# Substitutions at the interface of a nanobody and a cupin

The target is a cupin from Bryobacterales.

Target sequence: MSEIIVRNLLEHGQVPESSILSSTLQNDEFSKFILFRFAAGQELSAHTAPFPATLYFVSGDADLRLGDEQHQAAPGTWAYMPANLVHGIKARTEVVMLLTMLKGAKSGA

Starting nanobody, numbered sequentially along the chain: QVQLQESGGGLVQAGGSLRLSCAASGSILSKYSVTWYRQAPGKQREWVATMFPYGDTVYASSVEGRFTLSRDNAKNTVYLQMNSLKPEDTAVYYCNLPDYKGEYWGQGTQVTVSS

This is the structural model for those sequences.
């Protein structure tokens, strides 16, 4: 059973000093939302996910690998990734990024 | 070449629990997604659960709430805790690193859930 959640992602709390912190905002049968906070210079190396997903950069600047493409991400950058696309993120500054996984469950609404 | 070995399967009554292990020959489980699949006789292999390199987990809807992934980096092992097992969970279970060598499949570990 899903609950109503309202969050201001600009009020994300402390970015870690020298690591990456991930926080689950919501998880149900339809989707999972994770807020990532990167210290400057931290990298989430190339990997895949079994669901389609989006990345949304709330703050900071990063280098973004999406398959064979390289992009520079900044606040407001939004990216859609199909399932199983290799992707990686390297923070140039402190970064706050929202990950949304789309699990493909059918909606009852 | 990294070697993965599944273990922990067995025969269990419905409602019971098992813990499967996916052990690696090196310190790679924190670098790649570790994914469990299962295959029942006469069916296609289906995705069960994934642990991402950053430690978060996702599950197929058929097992969410009943199965839990965990990782012990010192032992280079990922565990799949399976609770509230149903006869429909009967299958050979495999672990795999799709980000690394997704074509490699071991022998798997048999889980049989009796009604």
């Amino acid at each position: 059973m899903s609950e109503i959640i309202v969050r201001n992602l600009l009020e994300h709390g402390q970015v870690p000093e020298s690591s990456i912190l991930s926080s689950t905002l919501q998880n149900d049968e339809f989707s999972k939302f994770i807020l990532f906070r990167f210290a400057a210079g931290q990298e989430l190396s190339a990997h895949t996910a079994p669901f389609p997903a989006t990345l949304y950069f709330v703050s900071g600047d990063a280098d973004l690998r999406l398959g064979d493409e390289q992009h520079q991400a900044a606040p407001g950058t939004w990216a859609y990734m199909p399932a199983n696309l290799v992707h990686g993120i390297k923070a140039r500054t402190e970064v706050v990024m929202l990950l949304t996984m789309l699990k493909g469950a059918k909606s009852g609404a | 070449q990294v070697q993965l070995q599944e273990s922990g399967g067995g025969l269990v009554q419905a409602g019971g629990s098992l813990r499967l292990s996916c052990a690696a020959s090196g310190s790679i489980l924190s670098k790649y997604s570790v994914t469990w699949y299962r295959q029942a006789p006469g069916k296609q292999r289906e995705w069960v659960a994934t642990m991402f390199p950053y430690g978060d987990t996702v599950y197929a809807s058929s097992v969410e709430g009943r199965f839990t992934l965990s990782r012990d980096n010192a032992k280079n092992t990922v565990y799949l805790q399976m609770n509230s097992l149903k006869p429909e969970d009967t299958a050979v279970y495999y672990c795999n690193l799709p980000d690394y060598k997704g074509e490699y499949w071991g022998q798997g570990t048999q889980v049989t859930v009796s009604s």

All structures and effects described here come from computation rather than experiment.

## CDR2 and CDR1 at the target's strands and loop

The first design carries V58D in CDR2, and predicted affinity rises. The starting nanobody has no reliably modelled binding position, whereas Asp58 forms salt bridges with target Lys32 and Lys103. A carboxylate probably anchors the binder at these lysines in a way valine cannot. This design becomes the baseline, the best so far, on which the next substitution is made.

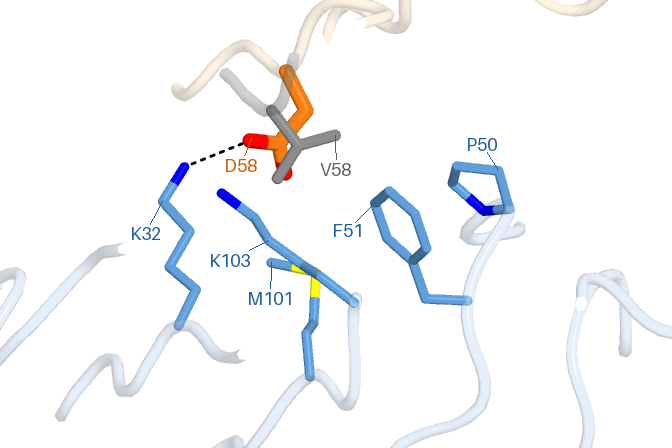
V58D, with the old side chain in gray, the new one in orange, and target residues, including Lys32 and Lys103, in blue. Throughout, dashed lines are the polar contacts of just the one model drawn; the discussion ignores those that don't recur across predictions.

With Y54S, also in CDR2, predicted affinity falls sharply. Tyr54 rests against target Phe36 and Leu44, and the serine design cannot be placed with confidence. A small polar side chain presumably leaves this hydrophobic strand surface uncovered. The baseline stands.

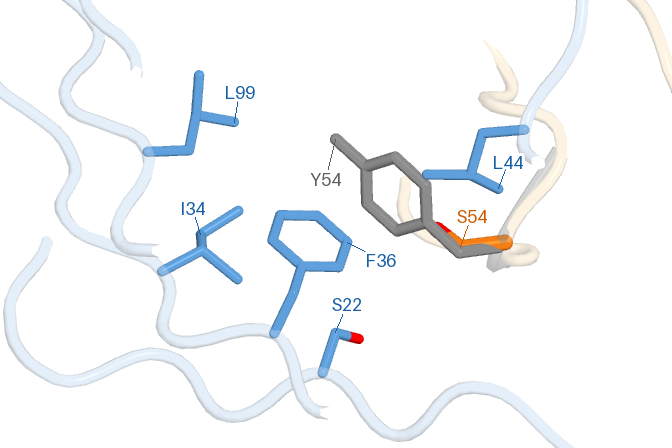
Y54S laid onto the earlier design's pose, near target Ile34, Phe36 and Leu44.

S33P in CDR1 causes a large decrease in predicted affinity and is discarded. Ser33 lies against target His47 and hydrogen-bonds to the backbone of target Thr48, while proline yields no dependable complex. Proline lacks the hydroxyl and restricts the main chain, either of which could disrupt pairing with this target loop.

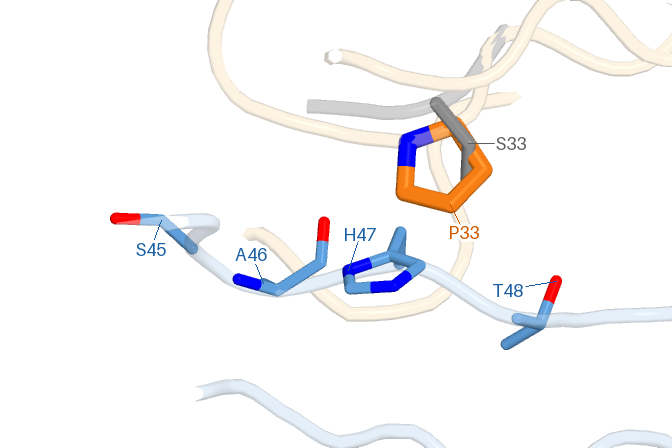
S33P laid onto the earlier design's pose, beside target His47 and Thr48.

Predicted affinity falls with the neighbouring substitution Y32W. The binder's Tyr32 contacts target Ser45 and Ala46, but with tryptophan the binding position becomes uncertain. The indole may be too bulky to sit against this loop, and the baseline keeps tyrosine.

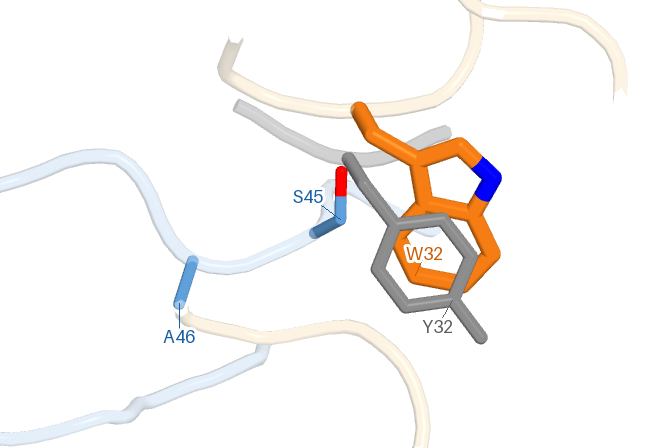
Y32W beside target Ser45 and Ala46.

## CDR3 around target Thr48 and Val86

P98T increases predicted affinity and is carried forward. Pro98 touches target His47 and Thr48, and Thr98 keeps only the latter. Elsewhere, binder Ser33 shifts its packing from target His47 to Thr48, and binder Thr50 and Phe52 gain contact with target Pro50. The benefit may therefore come from the interface settling differently once the rigid proline is gone.

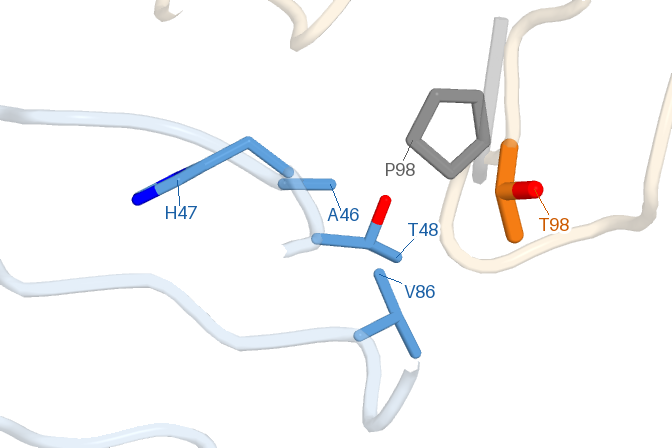
P98T with target His47, Thr48 and Val86.

The next design introduces Y100F, and predicted affinity rises. Both rings lie against target Ala46, Arg65, Val86 and His87, but phenylalanine gives up a hydrogen bond to the backbone of target Gly88. That bond may not repay the cost of stripping water from the hydroxyl. Phe100 joins the baseline.

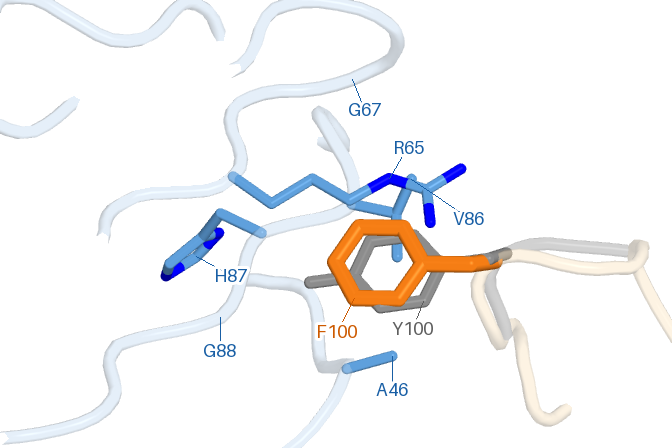
Y100F among target Ala46, Arg65, Val86, His87 and Gly88.

## CDR2 across the strand surface

T57I leaves predicted affinity essentially unchanged and is not adopted. Thr57 hydrogen-bonds through its backbone to target Lys32, which Ile57 only grazes, and a backbone hydrogen bond from binder Lys31 to target Ser45 also disappears. Neither loss appears to cost much.

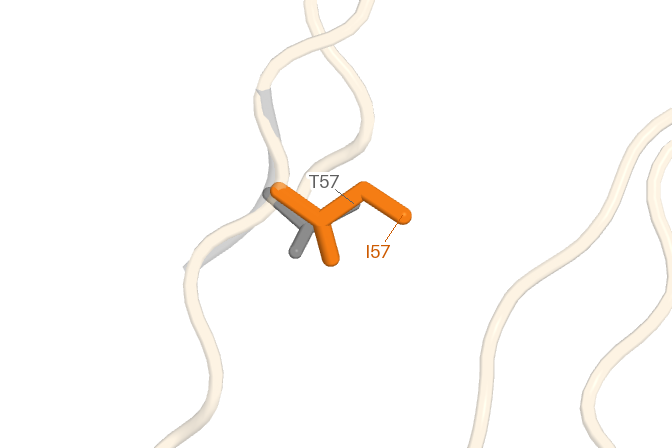
T57I, with no target residue close enough to be drawn.

Predicted affinity decreases with P53D, so proline stays. Asp53 retains proline's contact with target His47 and adds a hydrogen bond to it, while binder Tyr54 trades target Leu44 for His47. The new bond may not compensate for drawing the aromatic ring off a hydrophobic partner, and proline may help hold CDR2 in shape.

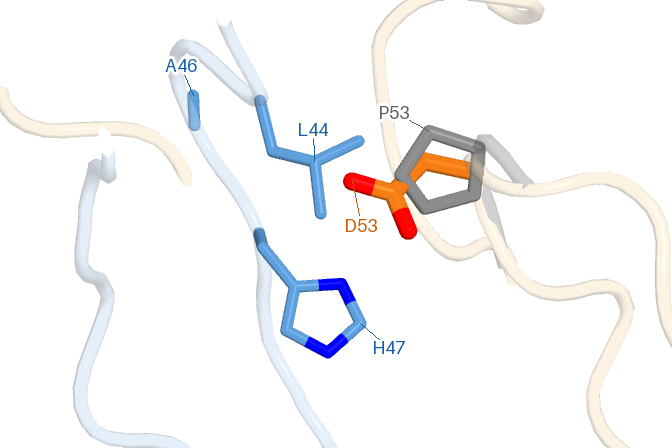
P53D near target Leu44, Ala46 and His47.

Y54W raises predicted affinity and enters the baseline. Tyr54 by now contacts target Ile34, Phe36 and Leu44; tryptophan keeps these and also reaches Leu99. The larger ring seems to cover the hydrophobic patch more fully, consistent with the loss seen for serine.

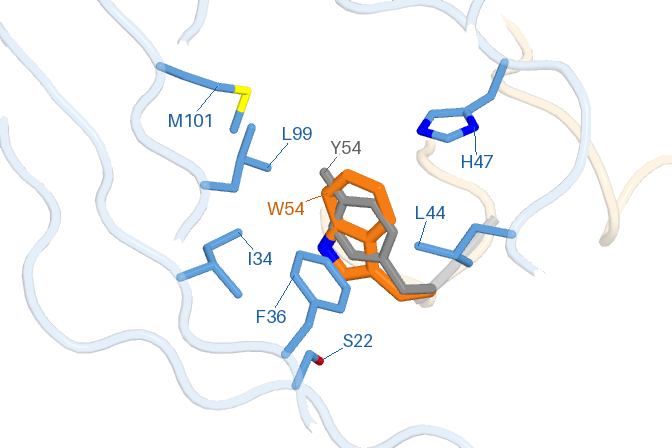
Y54W with target Ile34, Phe36, Leu44 and Leu99.

In the D56E design, predicted affinity falls. Both acids form a salt bridge with target Lys32, and glutamate adds a hydrogen bond to target Thr24, so the contacts do not explain the result. Ordering a longer, more flexible side chain is one possible cost. Asp56 is retained.

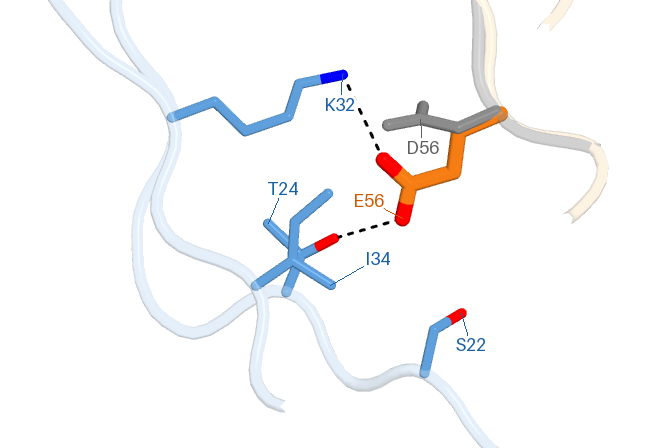
D56E beside target Thr24 and Lys32.

Predicted affinity increases with F52Y, which is kept. Tyrosine meets the same target residues as phenylalanine: Ala49, Pro50 and Met101. The differences lie next door, where binder Pro53 gains target Leu44 and binder Trp54 gains target Ser22 and Met101. The hydroxyl may act indirectly, by adjusting how CDR2 sits.

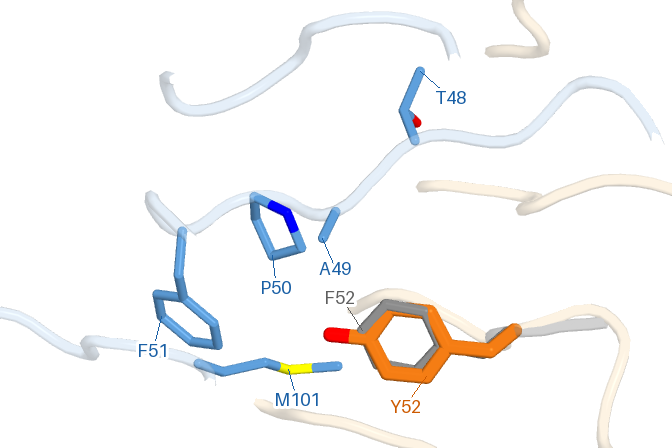
F52Y with target Ala49, Pro50 and Met101.

## The Ala46 loop and the lysine pair

Y32H in CDR1 brings a rise in predicted affinity. Histidine preserves tyrosine's contact with target Ala46 and adds a hydrogen bond to that residue's backbone, although binder Lys31 loses its backbone bond to target Ser45. Together with the tryptophan result, this suggests that a compact polar ring suits the site. His32 is carried forward.

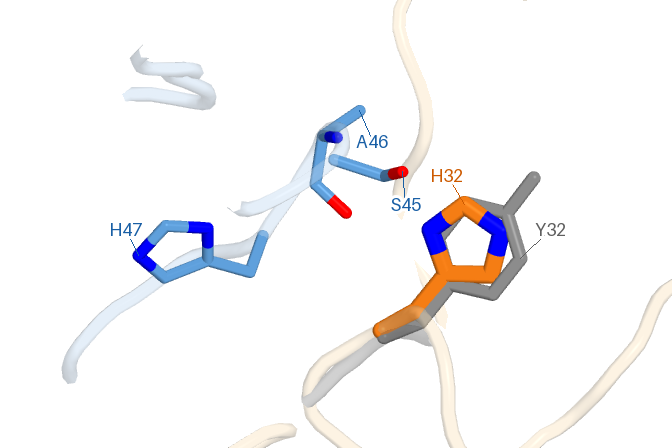
Y32H beside target Ser45, Ala46 and His47.

With D58Y in CDR2, predicted affinity falls steeply. Tyrosine keeps aspartate's contact with target Phe51 and reaches Met101, but the salt bridges to target Lys32 and Lys103 vanish. The binder shifts, and although its Ser33 and Phe100 find new contacts, His32 and Ser33 lose their hydrogen bonds to the target backbone. As the comparison with valine also suggests, the negative charge seems to position the whole interface. The baseline keeps Asp58.

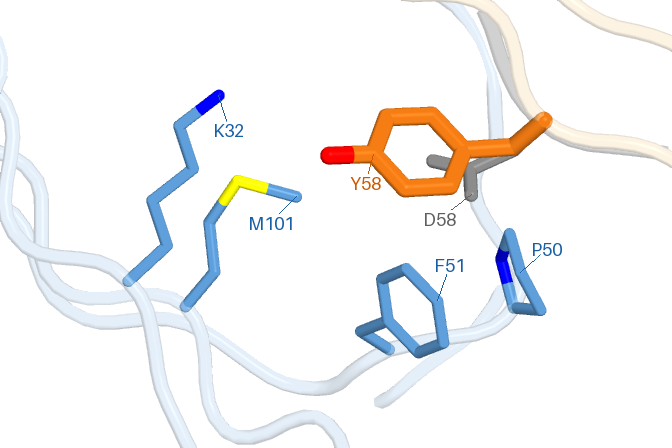
D58Y, with the old binder laid onto the new pose, near target Lys32, Phe51 and Met101.

D99S in CDR3 decreases predicted affinity and is set aside. Either residue only brushes target Ala46 and Val86, and the design even gains contacts elsewhere, including binder Trp47 with target Lys106 and binder Phe100 with target Gly88. These changes do not account for the decrease.

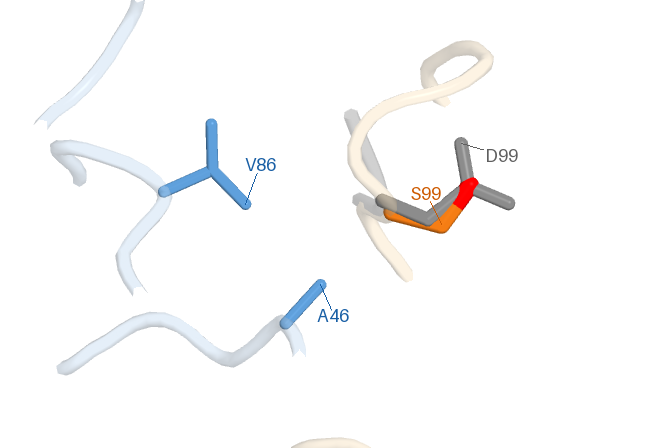
D99S near target Ala46 and Val86.

## The hydrophobic patch and the Thr48 backbone

Predicted affinity falls far below the baseline with W54V. Where tryptophan spans target Ile34, Phe36, Leu44 and Leu99, valine reaches only Phe36. Hydrophobicity alone appears insufficient without a broad ring to cover the patch, and Trp54 stays.

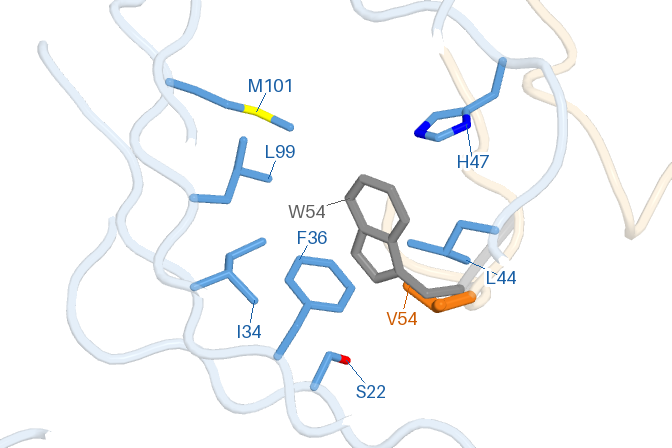
W54V with target Ile34, Phe36, Leu44 and Leu99.

S33A lowers predicted affinity and is not kept. Ser33 sits against target Thr48 and hydrogen-bonds to its backbone, whereas alanine makes only glancing contact with target His47 and Thr48. Alanine and proline both remove the hydroxyl, which points to that group as the useful feature.

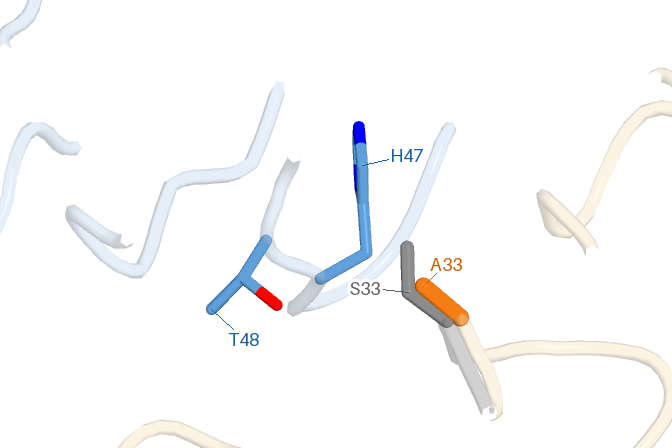
S33A beside target His47 and Thr48.

## The interface as a whole

The best design combines Y32H/F52Y/Y54W/V58D/P98T/Y100F. Its predicted affinity is far higher than that of the starting nanobody, and its interface is modelled with confidence.

Final sequence: QVQLQESGGGLVQAGGSLRLSCAASGSILSKHSVTWYRQAPGKQREWVATMYPWGDTDYASSVEGRFTLSRDNAKNTVYLQMNSLKPEDTAVYYCNLTDFKGEYWGQGTQVTVSS

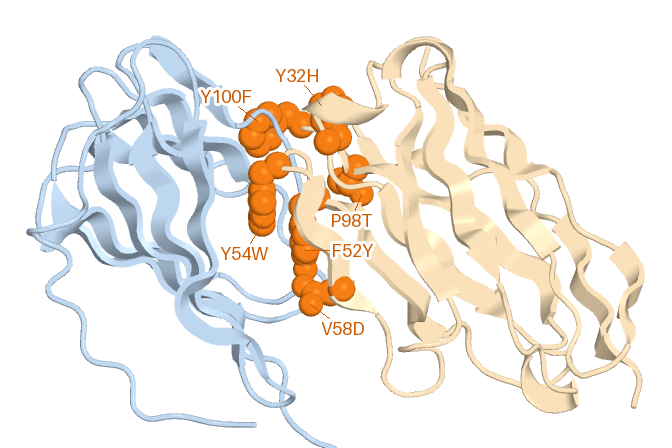
The whole final complex, with the target in pale blue, the binder in pale orange and the side chains that differ from the start as orange spheres.

The predictions favor a binder whose CDR2 pairs a large aromatic ring with short acids. Trp54 covers the target's Ile34, Phe36, Leu44 and Leu99, Asp58 bridges target Lys32 and Lys103, and Asp56 also engages that Lys32. Nearby, binder Pro53 rests on target His47, and binder Tyr52, Thr50 and framework Trp47 gather around target Pro50.

Along the target loop from Ala46 to Thr48, they favor compact polar side chains on the binder: His32 and Ser33 to hydrogen-bond with the backbone, and threonine over proline at position 98. At binder position 100, a ring without a hydroxyl is preferred against target Arg65, Val86 and His87.

The binder changes predicted to cost most are a small residue at 54, tyrosine in place of the acid at 58, and proline at 33. The predictions also disfavor Trp32, Ala33, Asp53, Glu56 and Ser99. Because Asp53 and Glu56 each add a hydrogen bond while Phe100 removes one, an extra bond alone is a poor reason to expect tighter binding to this target.